# Reading the interface between a minibinder and a PadR-family regulator

The starting design is a helical minibinder of 93 residues that lies against its target mainly through the loop joining its first two helices. The target is the transcription regulator PadR N-terminal domain-containing protein from a Candidatus Bathyarchaeota archaeon.

Target sequence: MPRPKGSLGETKLKILAIICFNERCNEHSYGYNVWLKLKEKFHCYMNDGGLRNVYHHLESLYRLGLIMKNGNVKVNGAPPRMTYVLTESGKALKDKYEKYLKLLM

Starting design: MKEELKRRLREFFREKGLLDLRDYPPEYADEVARWIVREMKEYFGDDYSFVEEIFSDEGLLNIFKNHVRNQKGGVLEILLAVVDGDIDALLNQ

Modelled complex:
């Protein structure tokens, strides 16, 4: 069966779960640390080339209105990075990504 | 040699979380570029002379600024292509 129209792919759901988890832990989400979590916890995008896929997914989630930019943050003395949080629409999808959120906890 | 320089560039960009510069807002492009070059000089130490054989500081700054300003990925791949002498990679920046 093809995936129902409007459903999100597994990786996008994992990214939403990661962003949700980071918000609960009072941690910022940005492309690089989302990628590290995908590798560590979900064994996705294990090689360096996989990082490009993460930025593609983040752009897609942003255009879908499921995440939004949440200002810039300095990490480890580096220049500020753009960060993301869930929108209300992204939070409303919790039942779709809850299983991945539980694996991060 | 070329292969050792490439290996150390991969290691540097991976360790510093610089494999893709799209985390940085475009308005910080100049600051990001200067920071990366400074961090490269510290990482390579005396061996920065090998980087200088291939890249000028101005050239590196321009590459990094362009990637941040235009929100482009693939900055490491461009540097590795330059080390290998691949002129087409440079023209497609």
């Amino acid at each position: 069966m093809p995936r129902p129209k409007g459903s999100l792919g597994e990786t996008k759901l994992k990214i939403l779960a990661i962003i949700c988890f980071n918000e609960r832990c009072n941690e910022h989400s940005y492309g690089y640390n989302v990628w590290l979590k995908l590798k560590e916890k979900f064994h996705c995008y294990m090689n360096d080339g996989g990082l490009r896929n993460v930025y593609h997914h983040l752009e897609s989630l942003y255009r879908l209105g499921l995440i939004m930019k949440n200002g810039n943050v300095k990490v480890n003395g580096a220049p500020p990075r753009m960060t993301y949080v869930l929108t209300e629409s992204g939070k409303a999808l919790k039942d779709k990504y809850e299983k991945y959120l539980k694996l991060l906890m | 040699m070329k292969e050792e320089l490439k290996r150390r560039l991969r290691e540097f960009f991976r360790e510093k979380g610089l494999l893709d510069l799209r985390d940085y807002p475009p308005e910080y492009a100049d600051e990001v570029a200067r920071w990366i070059v400074r961090e490269m000089k510290e990482y390579f130490g005396d061996d920065y002379s090998f980087v200088e054989e291939i890249f000028s500081d101005e050239g590196l700054l321009n590459i990094f600024k362009n990637h941040v300003r235009n929100q482009k990925g693939g900055v490491l791949e461009i540097l590795l292509a330059v080390v290998d002498g691949d002129i087409d990679a440079l023209l497609n920046q």

In the binder's loop, Leu19, Asp20 and Arg22 rest on a helical face of the target that includes Trp35, Asp48, Leu51 and Tyr55. Binder Asp23 sits among target Tyr30, Tyr55 and Arg81. Binder Tyr24, Pro25 and Tyr28, together with helix 2, cover the target segment from Ala78 to Met82. Salt bridges join binder Arg14 to target Asp48 and binder Glu77 to target Arg52.

All structures and outcomes here come from computation, and none is a laboratory measurement. Each variant is built on the running best and compared with it.

## The interface loop and the surrounding scaffold

Q: What does L76I, in binder helix 5, do?

A: Predicted binding is stronger, and this variant becomes the running best. Neither leucine nor isoleucine makes a steady contact with the target here, so the contacts do not explain the gain. Moving the side-chain branch closer to the backbone may adjust the binder's own packing next to Glu77.

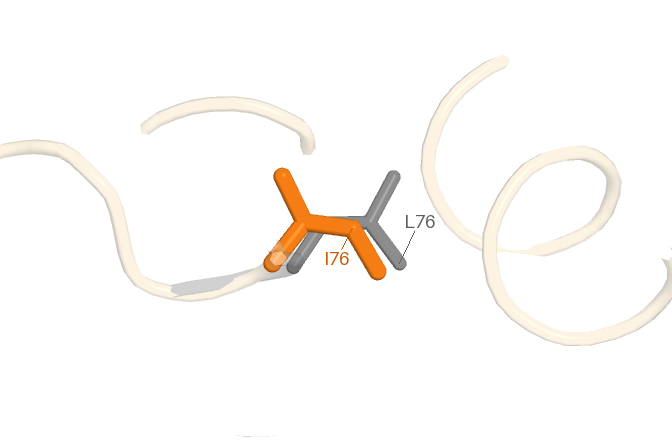
The L76I site, with no target residue near enough to draw; close-ups show the old side chain in gray, the new one in orange and target residues in blue. Here and below, any dashes link polar atoms that lie close in one sampled model; the text goes by what most predictions agree on, which may be fewer bonds.

Q: How does R22W, in the interface loop, fare?

A: It weakens predicted binding, so Arg22 stays. The arginine lies against target Tyr55, while the tryptophan reaches both Tyr55 and Arg52. Meanwhile, binder Asp20 loses its contacts with target Leu51 and Tyr55. The bulky ring may gain its extra surface by displacing a neighbouring part of the loop.

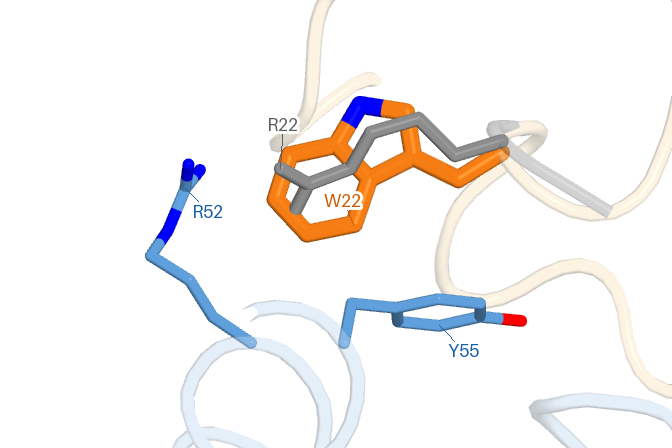
R22W with target Arg52 and Tyr55.

Q: What happens when Q71R adds a positive charge to the loop after binder helix 4?

A: Predicted binding is about the same, and the substitution is not kept. Gln71 only grazes target Met82, and arginine brushes Met82 and Tyr84 just as lightly. Neither target residue offers the new charge an acidic partner.

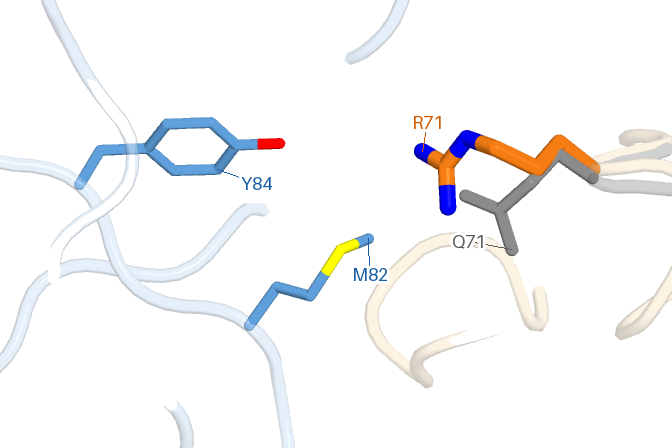
Q71R with target Met82 and Tyr84.

Q: Further along that loop, what is the effect of G73S/G74D?

A: The pair gives weaker predicted binding and is dropped. Binder Gly73 has no steady target contact, whereas serine rests against target Arg52 and hydrogen-bonds to it through both backbone and side chain. Binder position 74 only skims Arg52, even as an oppositely charged aspartate. Elsewhere, binder Tyr24 loses contact with target Pro80.

Glycine allows backbone shapes that other residues resist, so strain might outweigh the new hydrogen bonds. Either substitution could be responsible.

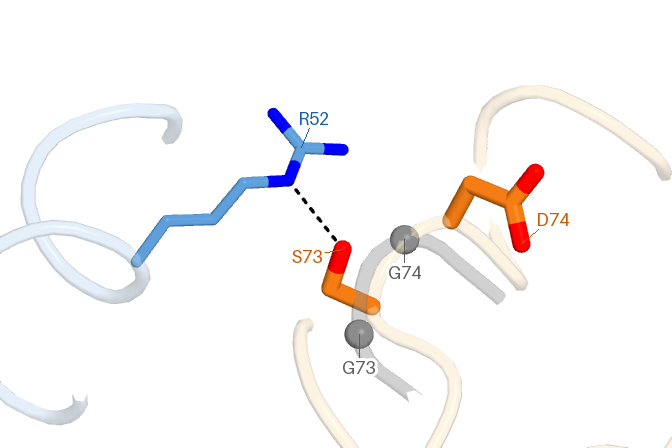
G73S/G74D with target Arg52.

## Around the target's proline loop, and away from the contact surface

Q: How does Y24F/H67S, which changes the interface loop and helix 4, compare?

A: Predicted binding strengthens, and both substitutions are carried forward. Binder Tyr24 lies against target Pro79, Pro80 and Arg81 and hydrogen-bonds to Arg81. Phenylalanine, which lacks the hydroxyl, keeps only the packing with Pro79 and Arg81. In this model, binder Trp35 also gains a hydrogen bond to the backbone of target Gly77.

A plain aromatic ring suits a proline ring and the long arginine side chain, and the tyrosine's hydrogen bond appears dispensable. Binder position 67 has no steady target contact before or after, but the credit cannot be divided between the substitutions.

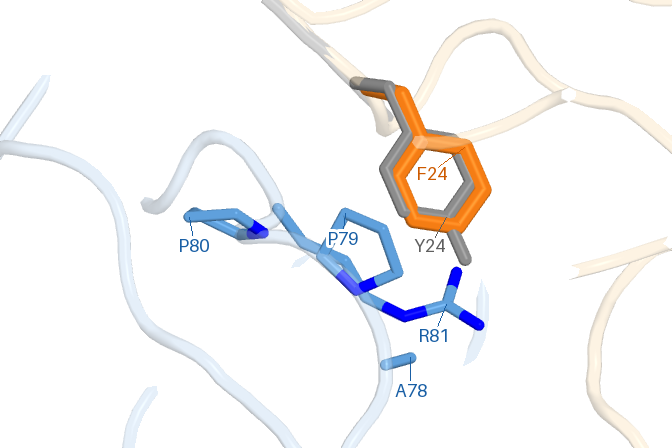
Y24F with target Ala78, Pro79, Pro80 and Arg81.

Q: What follows from M1S/I87K, at the binder's N terminus and in helix 6?

A: This variant has stronger predicted binding and becomes the running best. Neither position holds a steady target contact in either form, so the interface offers no explanation. Both substitutions replace a hydrophobic side chain with a polar one, which could suit the binder's own surface if these sites are exposed.

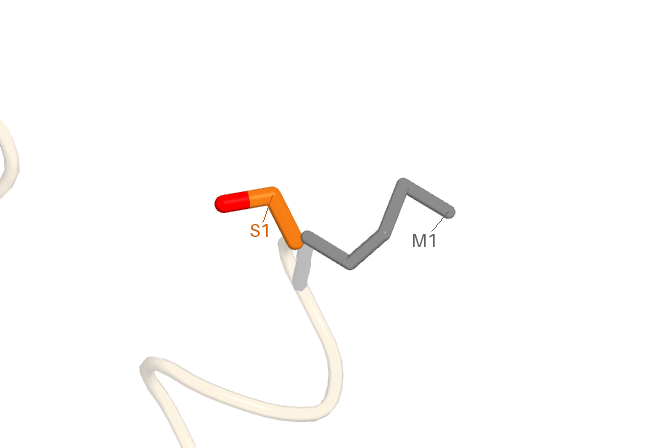
M1S, with no target residue close enough to be shown.

Q: What does Y28N, just before binder helix 2, change?

A: Predicted binding is stronger, and Asn28 is kept. The tyrosine sits against target Pro80, which the smaller asparagine hardly reaches. Rings often pair well with proline, yet this pairing seems unnecessary. One possibility is that a smaller side chain lets the rest of the loop settle more comfortably.

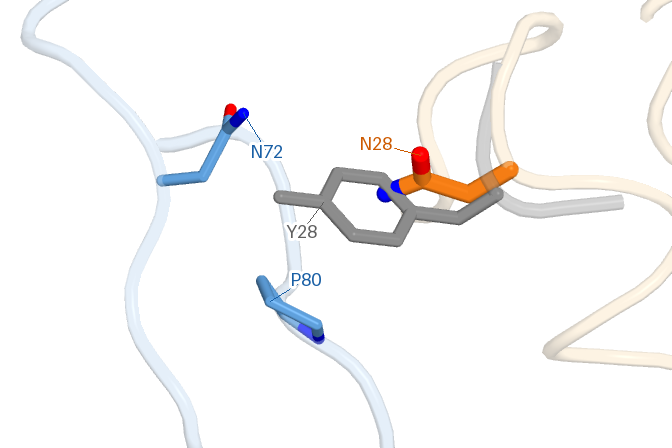
Y28N with target Asn72 and Pro80.

Q: How does the design respond to V83I in helix 5?

A: Predicted binding is essentially unchanged, and Val83 stays. Both side chains are hydrophobic and branch near the backbone, and neither makes steady contact with the target. The extra carbon seems to be tolerated without benefit.

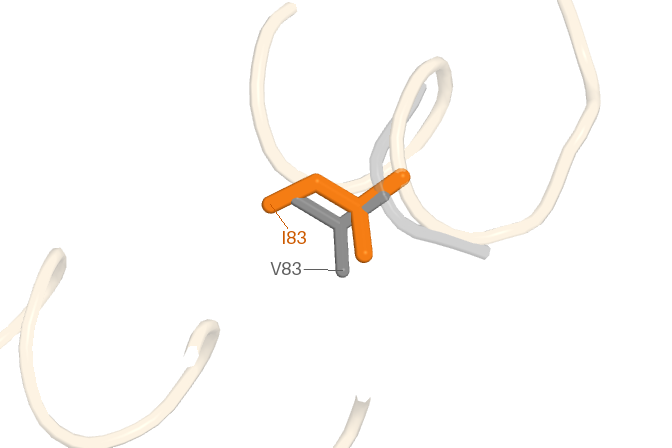
V83I, with no target residue within drawing distance.

Q: What about R34N in binder helix 2?

A: Predicted binding is much weaker, and the running best stands. Neither arginine nor asparagine steadily contacts the target, but the interface changes elsewhere. The backbone of binder Gly17 loses a hydrogen bond to target Arg81 that is present in the running best. Target Arg52 loses its salt bridge with binder Glu77 and now lies near the like charge of binder Arg22.

Arg34 may support the binder's shape, and asparagine is generally less comfortable in a helix. A position can therefore matter without meeting the target.

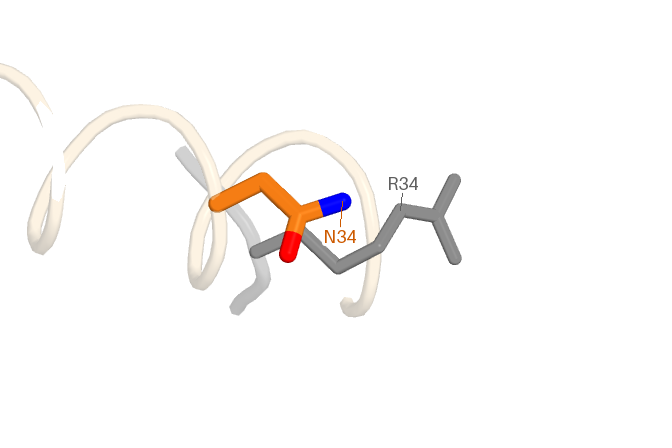
R34N, with no target residue near enough to appear.

## The centre of the interface loop

Q: What is the result of the loop substitutions D20P/R22Y?

A: They make predicted binding much weaker and are discarded. Proline keeps the contacts of Asp20 with target Leu51 and Tyr55 and adds target Tyr32. Binder Tyr22 meets target Tyr55, as the arginine does. However, target Asp48 loses both its salt bridge with binder Arg14 and its contact with binder Leu19, and binder Asp23 no longer rests against target Gly31.

Proline's restricted backbone might reshape the loop, though the tyrosine could also contribute.

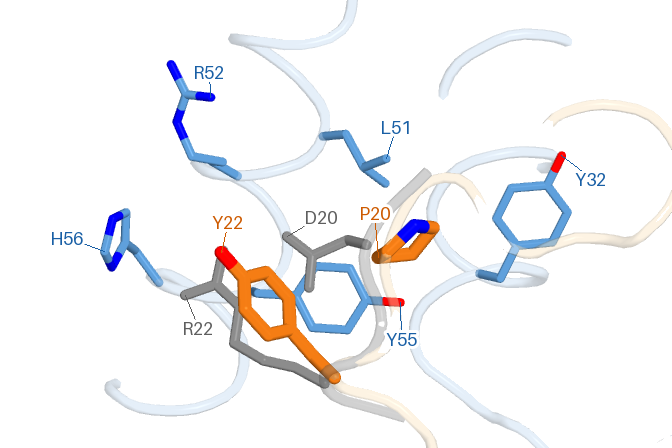
D20P/R22Y with target Tyr32, Leu51, Arg52, Tyr55 and His56.

Q: How does F24Y/P25M, which restores the starting tyrosine and replaces its neighbour, turn out?

A: Predicted binding is far weaker, so Phe24 and Pro25 remain. Tyrosine regains its contact with target Pro80 and its hydrogen bond to target Arg81. Methionine reaches target Asn72 and Pro80 as well as Met82, the proline's partner. Against these gains, the backbones of binder Lys16 and Gly17 lose their hydrogen bonds to target Arg81, and binder Glu77 loses its salt bridge to target Arg52.

Proline may help hold the loop in shape, although this pair does not isolate its role.

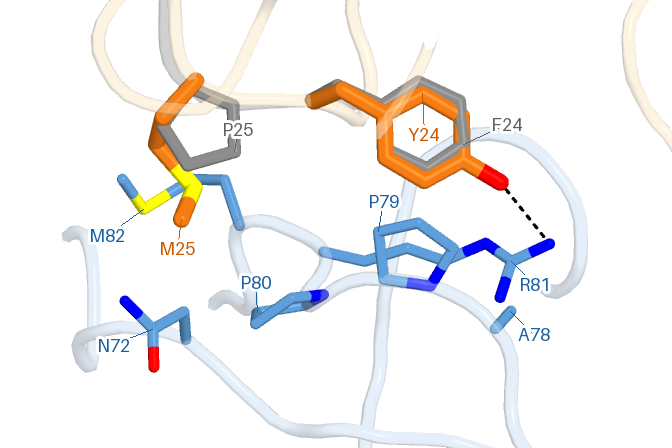
F24Y/P25M with target Asn72 and the segment from Ala78 to Met82.

Q: What does R22W/W35F, in the binder's loop and helix 2, do?

A: The combination is not kept, because predicted binding is much weaker. Binder Trp22 extends beyond target Tyr55 to Leu58 and Tyr84. Binder Phe35 covers target Ala78 and Pro79, as the larger tryptophan does. The backbone hydrogen bond from binder Lys16 to target Arg81 disappears, along with the salt bridge from binder Glu77 to target Arg52.

R22W alone also weakens predicted binding, so it probably contributes. That comparison uses an earlier running best, so the larger drop cannot simply be assigned to W35F.

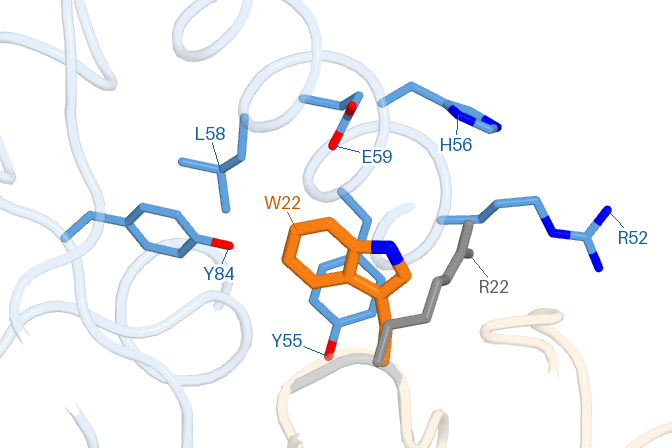
R22W with target Arg52, Tyr55, His56, Leu58, Glu59 and Tyr84.

## Helix 1 and the adjoining loop

Q: What happens with R14W/L19A, in helix 1 and the loop after it?

A: Predicted binding weakens, and neither substitution is kept. Binder Trp14 retains the backbone hydrogen bond to target Tyr32 and lies against target Trp35, Asp48 and Leu51, but it cannot form arginine's salt bridge with Asp48. Binder Ala19 gives up leucine's packing with target Trp35 and Asp48 and only grazes Leu51. The new ring apparently does not make up for the lost charge pair and leucine together.

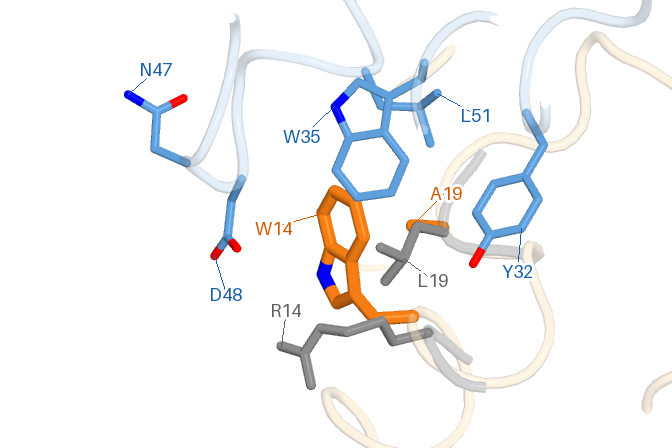
R14W/L19A with target Tyr32, Trp35, Asn47, Asp48 and Leu51.

Q: How does R14K/L18F, in the same region, compare?

A: It gives much weaker predicted binding and is set aside. Lysine keeps the backbone hydrogen bond to target Tyr32 and both touches and forms a salt bridge with target Asp48, but its charge comes close to target Lys39. Binder Leu18 lightly brushes target Tyr32 and Arg81, while phenylalanine brushes only Arg81. Binder Lys16 loses its backbone hydrogen bond to that arginine.

Charge repulsion, the bulkier ring or both could be at work. Preserving the salt bridge is not enough in this variant.

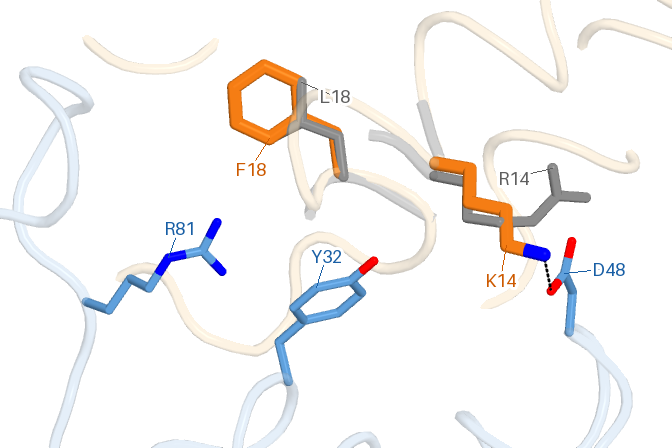
R14K/L18F with target Tyr32, Asp48 and Arg81.

Q: What is the effect of R14V/D23N, in helix 1 and the middle of the loop?

A: Predicted binding is far weaker, and the running best is unchanged. The variant cannot be placed reliably on the target, so only the old contacts can be read. Binder Arg14 pairs with target Asp48. Binder Asp23 forms a salt bridge with target Arg81 and hydrogen-bonds to target Tyr55 and the backbones of Gly31 and Tyr32. Its own backbone bonds to that of target Met82.

Valine and asparagine are neutral, so neither can form a salt bridge. That is a plausible cause, though the share of each is unknown.

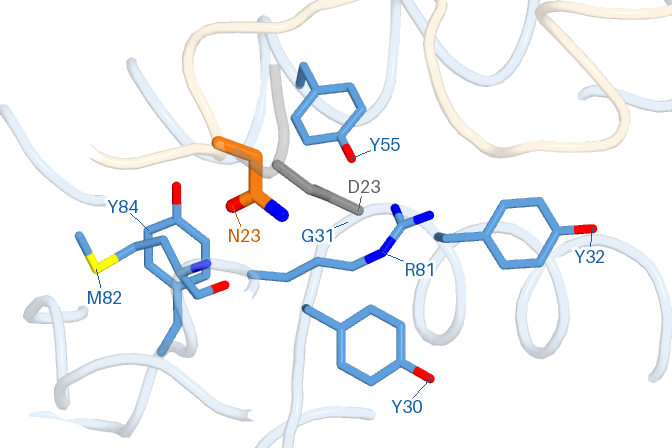
D23N with target Tyr30, Gly31, Tyr32, Tyr55, Arg81, Met82 and Tyr84.

Q: What does L19Q/P25D, which makes two loop positions polar, do?

A: Predicted binding becomes much weaker, and the pair is dropped. Binder Gln19 keeps leucine's contacts with target Trp35 and Asp48 and adds a hydrogen bond to Asp48. Binder Asp25 keeps proline's contact with target Met82 and hydrogen-bonds to target Asn72.

These contacts do not account for the loss. Polar groups pay a price for leaving water, and removing proline may loosen the loop, so either effect could outweigh the new bonds.

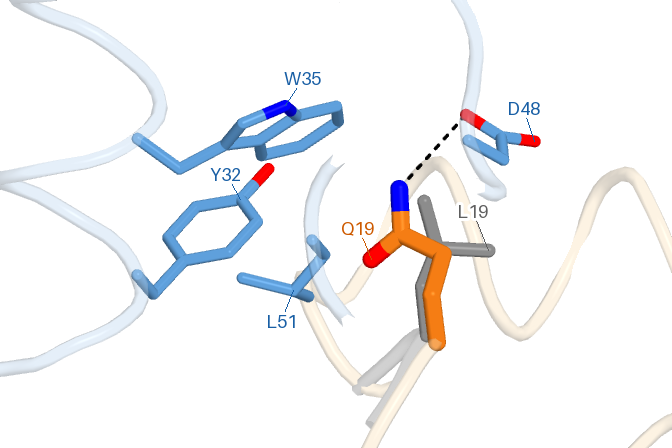
L19Q with target Tyr32, Trp35, Asp48 and Leu51.

## The whole interface

The overall best design carries M1S/Y24F/Y28N/H67S/L76I/I87K. Its predicted binding is much stronger than that of the starting design, and its interface is modelled with confidence.

Final design: SKEELKRRLREFFREKGLLDLRDFPPENADEVARWIVREMKEYFGDDYSFVEEIFSDEGLLNIFKNSVRNQKGGVIEILLAVVDGDKDALLNQ

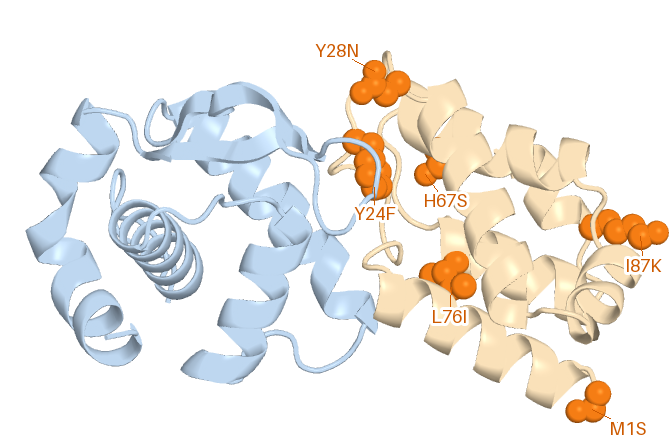
The whole final complex, with the target in pale blue, the binder in pale orange and side chains that differ from the start as orange spheres.

The predictions favor a binder loop centred on Asp23, whose carboxylate meets target Arg81, Tyr55 and the backbone at Gly31 and Tyr32. Around it, binder Arg14 pairs with target Asp48, binder Glu77 pairs with target Arg52, and the backbones of binder Lys16 and Gly17 bond to target Arg81.

On the target's helical face, the favored binder residues are hydrophobic Leu19, with Asp20 and Arg22 beside target Tyr55. Along target Ala78 to Met82, they are aromatic Phe24 and Trp35 and rigid Pro25, supported by Glu31 and Val32, with the smaller Asn28 at the edge. Many of these preferences rest on paired substitutions or on modelled contacts alone.

The predictions argue against large rings at binder position 22, asparagine in place of Arg34, and the tested pairs that replace Arg14, Pro25 or Gly73 and Gly74. Above all, they favor keeping the existing network intact, since added contacts at one position often come with losses elsewhere.